User: How can a nanobody grip a surface that mixes exposed aromatic and aliphatic side chains with charges and backbone groups that need polar partners? The target is a lytic transglycosylase from Vibrio, possibly one domain of it.

Target: MSMLRKIVLTLSLFSSVALANSHKQIYEDVEQKHNIPKEVLYALALTETGITTDEGQFMPWSYTLNWRGISYRFNSKSSACESLEWILTVSNAVDIGETQLHWKYHNKATGSACDYFDRDIAINRSAEVMNDCYKKHSNWIKAAGCYHRPAGGELAKIYEMKYLTHLKNVLNQEW

Starting nanobody: DVQLQASGGGSVQAGGSLRLSCVASQNISSFDVLGWYRQVPGSQRERVALILYDFTRYAGSVEGRFTISRDNAKNSIYLQMNNLKPEDSAVYYCRAGTYSVYWGQGTQVTVSS

A model of the two together, with the target as the first chain:
């Protein structure tokens, strides 16, 4: 009885800590490289692709496409990339990956569109874009609006409100 | 251009306390990011504590022991460090800003067992 309880508690604690640290580690690495708070970037990813997994965790989803206003989520990079390659035969107006980088505007920053399903490539690029937007607005919430809608206006303001909600949630929780 | 002057470091026994101060040359109320970082030789500078807007954030290793605060009237940022451990020994740097990042010159904290 006690040995089984100790084993179950130990495995549960290690599993929960390992899962939380592993998917968020890239945000710590990008914070270090780009001088942008990891919470700002993680809130952006949650705003763009946040989903509750079968395990009940709210987290961003790397294998996400948005085309013509419709979101498509995939279980693998290969299936996501197959769909993306088909879309690219007819359009460059597609949002790709964990942070929904729009291919029309971000195609010169990487060698292949499917690279934006790779988390370190996508999140590093998003940090660059967020920092460029911060230079313009001197405010992370307005920078997120700029990320989503560089032209500004009402769509940017709507996004800012959604982003602020996620940022507050991120800032109120343990990392 | 903003200049940050860090002070309050020193030598202390494990379990002791120190309070770091960082005085800015101009108004800090306009910065959305204020923080304290630390670095040991051969390692990258790591975030210890952050004020982002009205929120405070801490590294897991210092949660519950360290407290970041600000005094806008004195243009100052503080780090209260309690229950210090030998692994807290480092050079501590204050930070202001994100785009134009300003760093203090550092203040050494040494914790002996």
């Amino acid at each position: 009885m006690s040995m089984l309880r100790k084993i179950v508690l130990t495995l549960s604690l290690f599993s929960s800590v390992a899962l939380a640290n592993s998917h968020k580690q890239i945000y710590e690495d990008v914070e270090q490289k780009h001088n942008i708070p990891k919470e700002v970037l993680y809130a952006l990813a949650l705003t763009e692709t946040g989903i509750t997994t079968d395990e009940g965790q709210f987290m961003p989803w790397s294998y996400t496409l948005n085309w013509r206003g419709i979101s498509y989520r995939f279980n693998s990079k290969s299936s996501a990339c197959e769909s993306l390659e088909w879309i690219l035969t007819v359009s460059n107006a597609v949002d790709i990956g964990e942070t929904q980088l729009h291919w029309k505007y971000h195609n010169k920053a990487t060698g292949s569109a499917c690279d934006y399903f790779d988390r370190d490539i996508a999140i590093n690029r998003s940090a660059e874009v967020m920092n460029d937007c911060y230079k313009k607005h001197s405010n992370w919430i307005k920078a997120a609006g700029c990320y989503h809608r560089p032209a500004g206006g009402e769509l940017a303001k709507i996004y800012e409100m959604k982003y602020l909600t996620h940022l507050k949630n991120v800032l109120n929780q343990e990392w | 251009d903003v200049q940050l002057q860090a002070s309050g470091g020193g030598s202390v026994q494990a379990g002791g306390s120190l309070r770091l101060s960082c005085v800015a040359s101009q108004n800090i109320s306009s910065f959305d990011v204020l923080g304290w970082y630390r670095q040991v030789p051969g390692s990258q500078r790591e975030r210890v504590a952050l004020i982002l807007y009205d929120f405070t954030r801490y590294a897991g290793s210092v949660e519950g022991r360290f407290t970041i605060s600000r005094d806008n009237a004195k243009n100052s940022i503080y780090l209260q460090m309690n229950n210090l451990k030998p692994e807290d020994s480092a050079v501590y740097y204050c930070r202001a800003g994100t785009y134009s990042v300003y760093w203090g010159q550092g203040t050494q904290v040494t914790v002996s067992s």

Expert: All structures and effects here are model predictions, plausible but untested. Numbering runs sequentially along each chain, without an antibody scheme. Edited residues are always the binder's, and the residues they contact are the target's.

User: The first step is F55Y+G97S+T98R. F55 in CDR2 rests on K168 and L171. In CDR3, G97 has no steady partner and T98 lies against Y134 and W140.

Expert: The trio is predicted to improve binding greatly and becomes the best design so far. Y55 keeps the old contacts, R98 only grazes the target, and S97 packs against Y134 and hydrogen-bonds to it. Serine plausibly anchors the loop, though its share is not isolated.

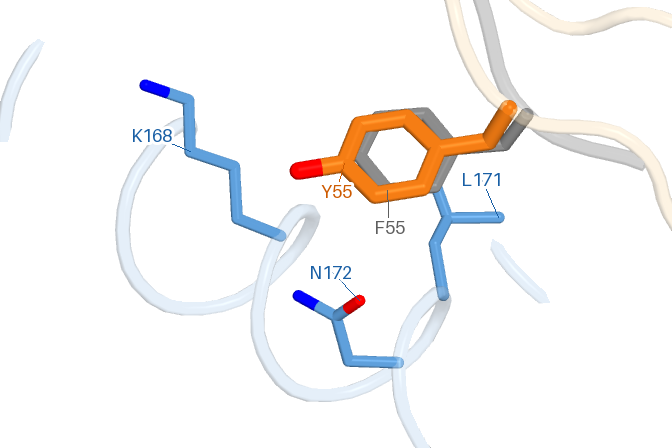
F55Y beside target K168, L171 and N172, with the old side chain gray, the new one orange and target residues blue. Throughout, dashed lines are the polar contacts of just the one model drawn; some don't hold up in repeat predictions, and the text doesn't count them.

User: What about D32G+L52I+Y53D? D32 in CDR1 hydrogen-bonds to Y134 and the W140 backbone. L52 touches L171, while Y53 meets N139, I141 and the W140 backbone.

Expert: This is computed to be highly unfavorable, with no reliable placement for the binder. Losing a polar anchor and an aromatic ring together may be the cause.

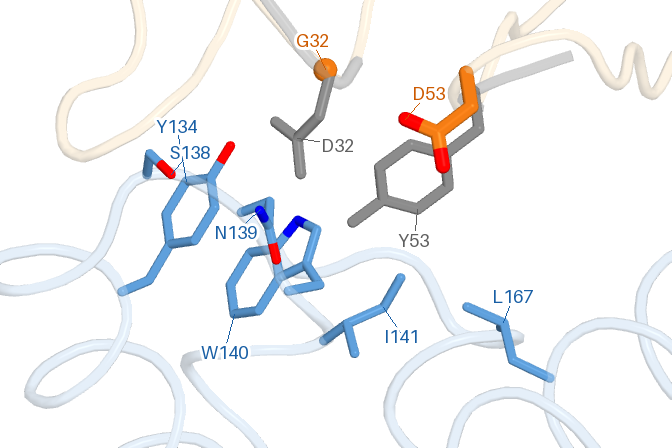
Y53D and D32G overlaid on the earlier pose, near target Y134, W140 and I141.

User: Next comes Y55K+R98H+Y99I. Y55 covers K168 and L171, R98 brushes Y134 and S138, and Y99 lies along K135 to S138.

Expert: Binding is predicted to weaken sharply, and the binding geometry is uncertain. Lysine beside target K168 could be repelled, but the blame cannot be divided.

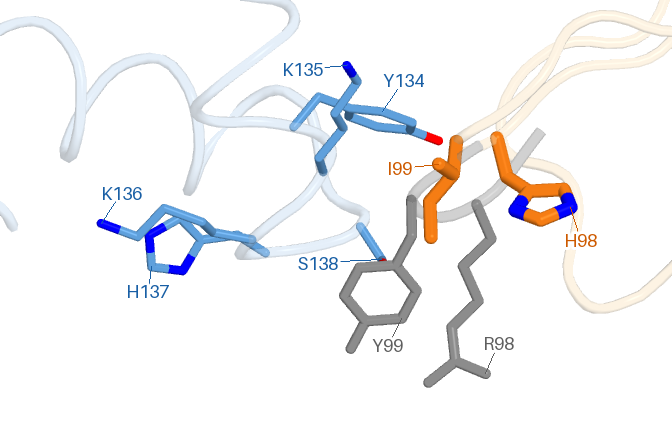
Y99I and R98H with target Y134 through S138.

User: And Y53L+Y55S+R98S? The tyrosines cover I141 and L171, while R98 hardly reaches the target.

Expert: It is far inferior by the score, with no dependable pose. Removing both rings probably leaves too little cover for that hydrophobic patch.

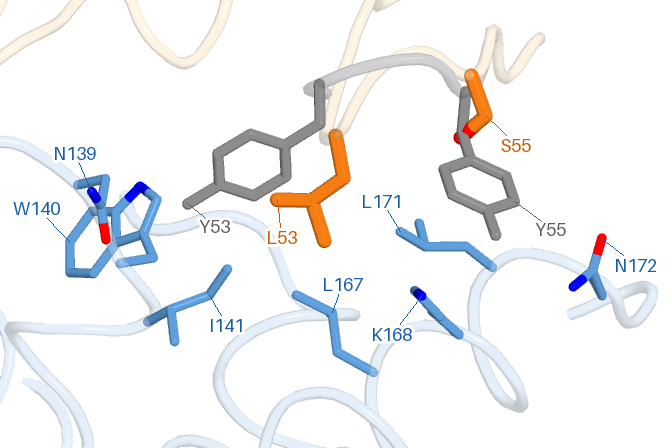
Y53L and Y55S placed on the earlier pose, by target I141, K168 and L171.

User: Y55F alone restores the original ring against K168 and L171. What happens?

Expert: It is predicted to be neutral, so Y55 stays. Phenylalanine keeps both contacts and touches N172. The hydroxyl seems dispensable, which points to the CDR3 edits for the first step's gain.

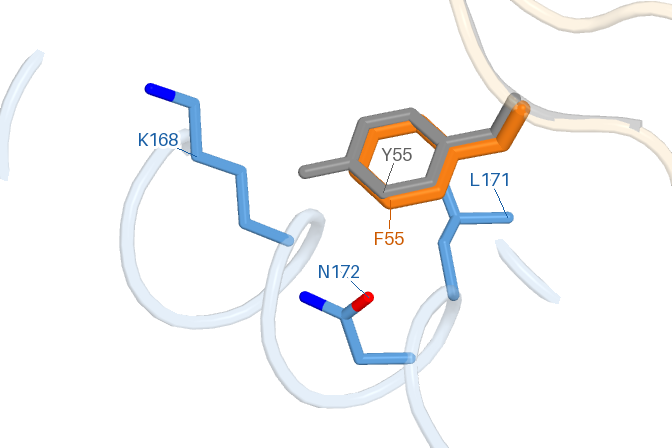
Y55F next to target K168, L171 and N172.

User: Y99G removes the side chain lying along K135, K136, H137 and S138. How does it fare?

Expert: The edit is predicted to strengthen binding and is carried forward. The backbones of binder G99 and R98 now hydrogen-bond to Y134, and R98's also reaches S138. Glycine's flexibility may let the main chain settle closer.

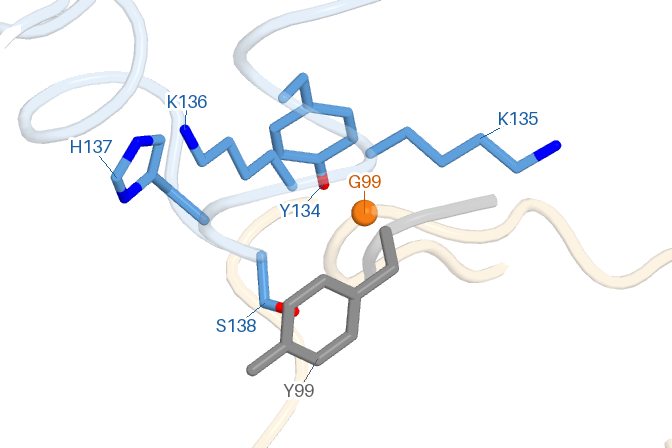
Y99G alongside target Y134 through S138.

User: Then Y53G+Y55T+G99I? Y53 bonds to N139 and W140, Y55 rests on K168, L171 and N172, and G99 bonds to Y134.

Expert: The combination is predicted to be strongly deleterious, and no convincing complex emerges. Both rings go, and branched isoleucine may also restrict the loop.

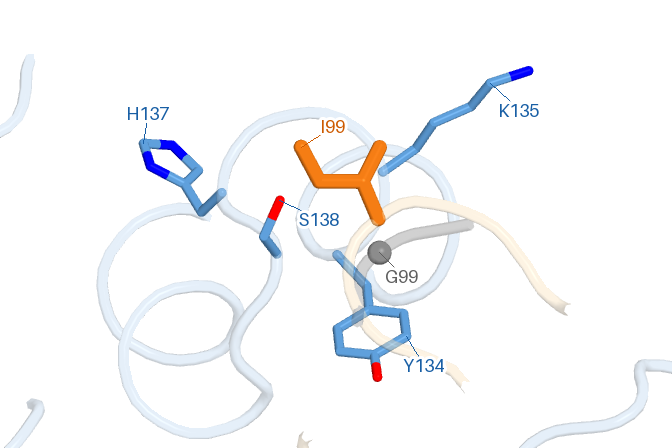
G99I superimposed on the earlier pose, near target Y134, K135 and S138.

User: Take G99L alone, replacing the glycine whose backbone bonds to Y134.

Expert: This is predicted to impair binding severely. Leucine touches K135 and S138, but its backbone bond disappears, as do hydrogen bonds from binder D32, Y53 and S97. The larger tyrosine was better tolerated, so I suspect loop shape matters more than size alone.

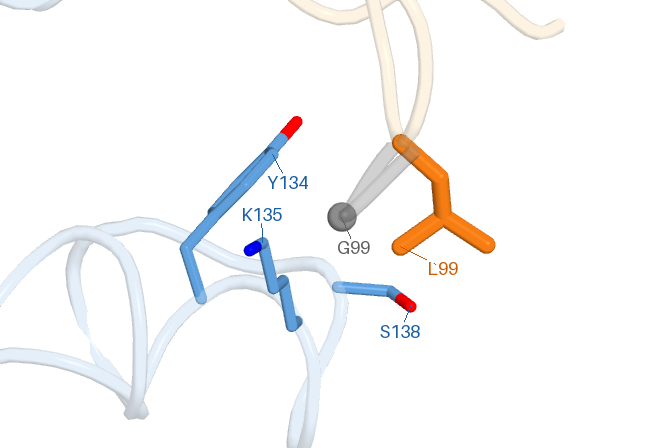
G99L with target Y134, K135 and S138.

User: How about D54G+S100V+V101P? D54 and S100 lack steady partners, and V101 skims N35.

Expert: These are computed to be favorable, giving a new best design so far. V100 packs against K135, while G54 and P101 make no lasting contact and the backbone bonds of binder residues 98 and 99 fade. Valine may suit lysine's hydrocarbon stem, and proline may stiffen the loop, but no edit is isolated.

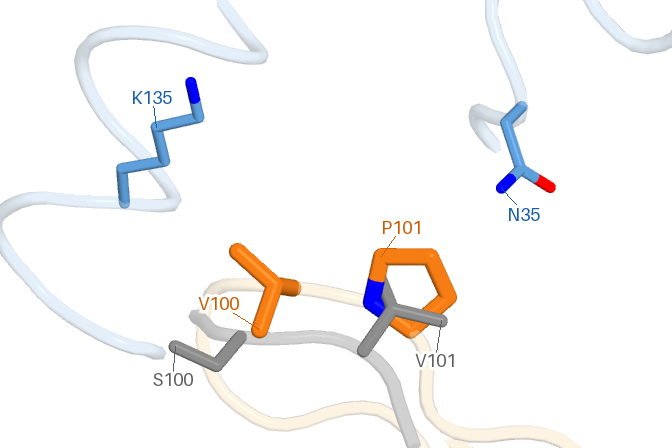
S100V and V101P near target N35 and K135.

User: Now S97E+R98T+G99L. S97 hydrogen-bonds to Y134, which R98 and G99 only brush.

Expert: The result is much inferior by the score, and its placement is unresolved. G99L was already costly alone, so this says little about the other edits.

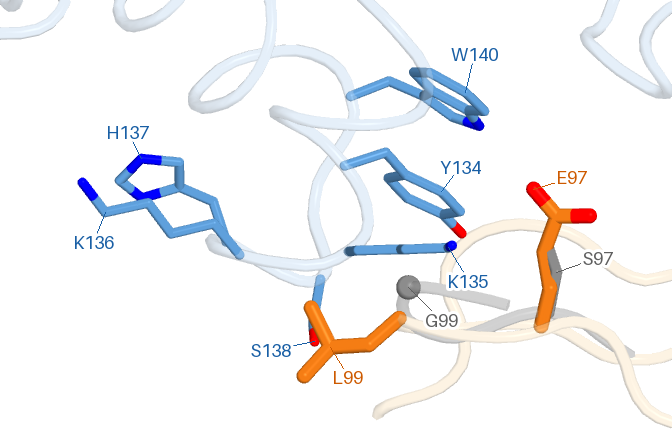
S97E and G99L mapped onto the earlier pose, near target Y134, K135 and W140.

User: What does S97R do alone, given serine's packing and hydrogen bonds with Y134?

Expert: It is predicted to weaken binding. Arginine still touches Y134 and reaches the N35 backbone, but the bonds to Y134 are gone. A short polar side chain seems better matched to so close a partner.

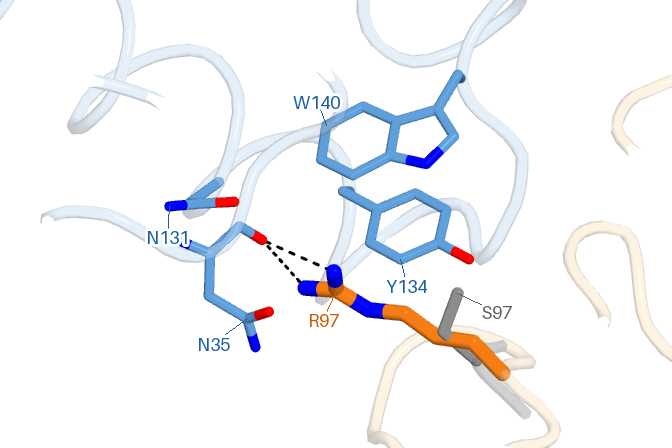
S97R with target N35, Y134 and W140.

User: Consider Y55K+S97Q+G99E. Y55 lies on K168, L171 and N172, S97 bonds to Y134, and G99 grazes the target.

Expert: A large loss of binding is predicted. K55 keeps L171 and hydrogen-bonds to N172 but leaves K168. Q97 touches Y134 without bonding, and E99 adds little. One new bond apparently cannot offset these losses.

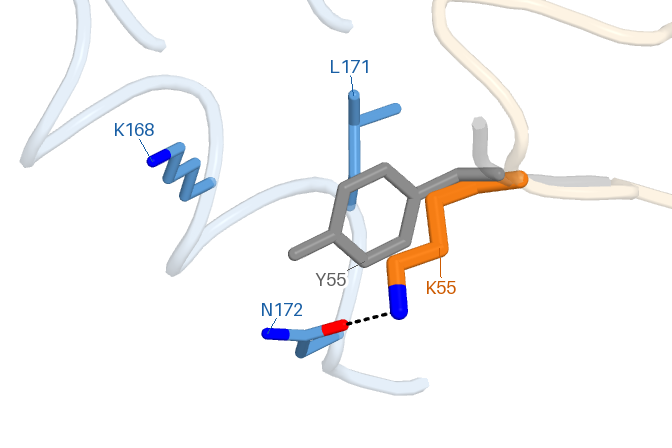
Y55K beside target K168, L171 and N172.

User: And V33P+Y53D+G99L? V33 skims Y134 and W140, Y53 sits against W140, I141 and L167, and G99 has only faint contacts.

Expert: The set is computed to be very unfavorable, without a trustworthy pose. G99L could suffice to explain it, and aspartate would be poorly compensated among hydrophobic neighbors.

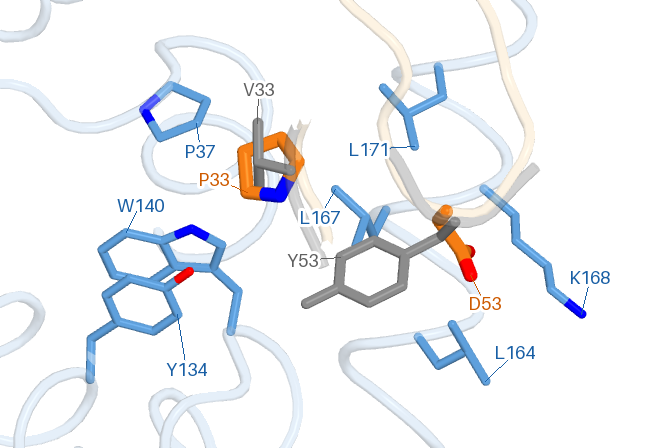
Y53D and V33P set on the earlier pose, near target Y134, W140 and L167.

User: What of D32L+S97D+P101Q? D32 and S97 both bond to Y134, and P101 has no steady partner.

Expert: It is predicted to impair binding greatly. The nanobody moves to another site, with L32 against W67, Y72 and I87. Changing both partners of Y134 plausibly releases the original grip.

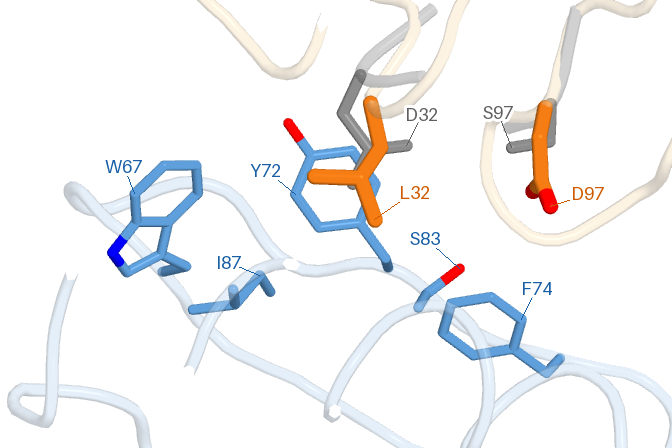
D32L and S97D near target W67, Y72, F74, S83 and I87, with the old binder overlaid on the new pose.

User: Y53F takes the hydroxyl from a residue that bonds to the W140 backbone and packs against W140, I141 and L167. Does it matter?

Expert: The score is essentially unchanged, and Y53 is retained. Phenylalanine loses the hydrogen bond but keeps the packing, suggesting the ring does most of the work.

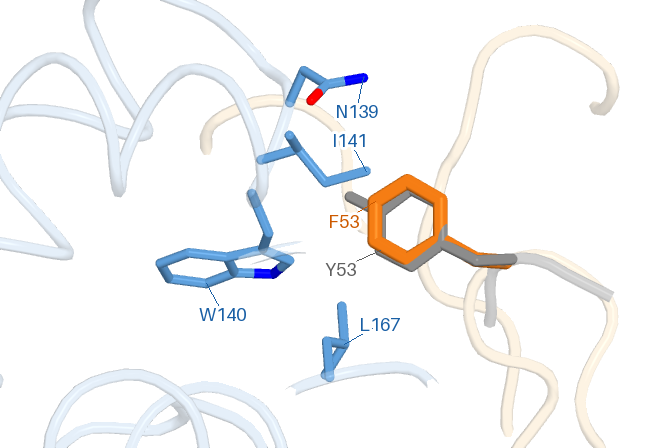
Y53F with target W140, I141 and L167.

User: And L52D+Y55S+G99A? L52 and Y55 both cover L171, while G99 brushes Y134, K135 and S138.

Expert: Together they are predicted to be highly deleterious, leaving the pose undetermined. Aspartate and serine probably cover L171 poorly, and alanine's own effect is unknown.

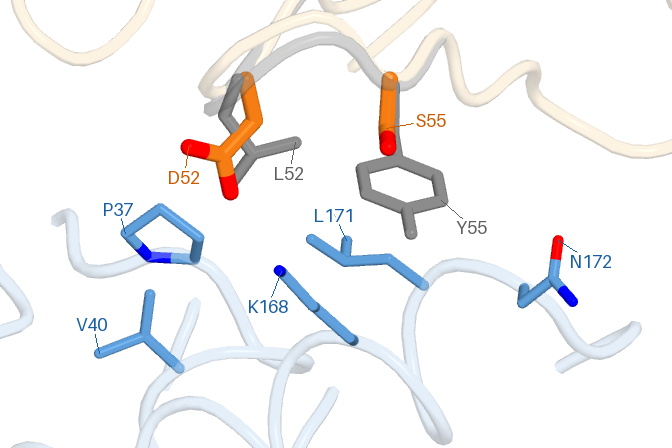
L52D and Y55S overlaid on the earlier pose, by target K168, L171 and N172.

User: Which design is best overall, and what does this target want?

Expert: The best carries D54G+F55Y+G97S+T98R+Y99G+S100V+V101P. It is predicted to bind far better than the start, with a confidently modelled interface.

Final nanobody: DVQLQASGGGSVQAGGSLRLSCVASQNISSFDVLGWYRQVPGSQRERVALILYGYTRYAGSVEGRFTISRDNAKNSIYLQMNNLKPEDSAVYYCRASRGVPYWGQGTQVTVSS

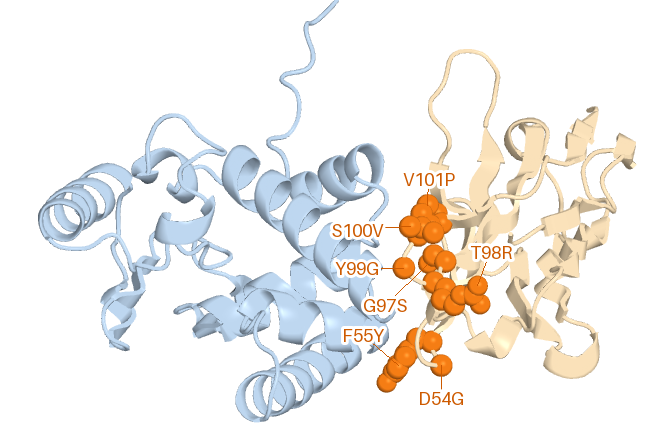
The final complex, target pale blue and binder pale orange, with side chains that differ from the start as orange spheres.

The predictions favor aromatic rings at binder positions 53 and 55, tyrosine or phenylalanine, which together with L52 cover the target's W140, I141, L167 and L171. Target Y134 is best met by short polar partners, binder D32 and S97, with glycine at 99 and V100 against target K135. Binder R47 and R57 form salt bridges with target E39, and R95 bonds to the target's N35 backbone, though no edit probes these arginines.

The predictions disfavor arginine at binder position 97 and leucine at 99. Less certainly, because such edits come only in groups, they argue against replacing D32 or putting small or charged side chains on the hydrophobic patch.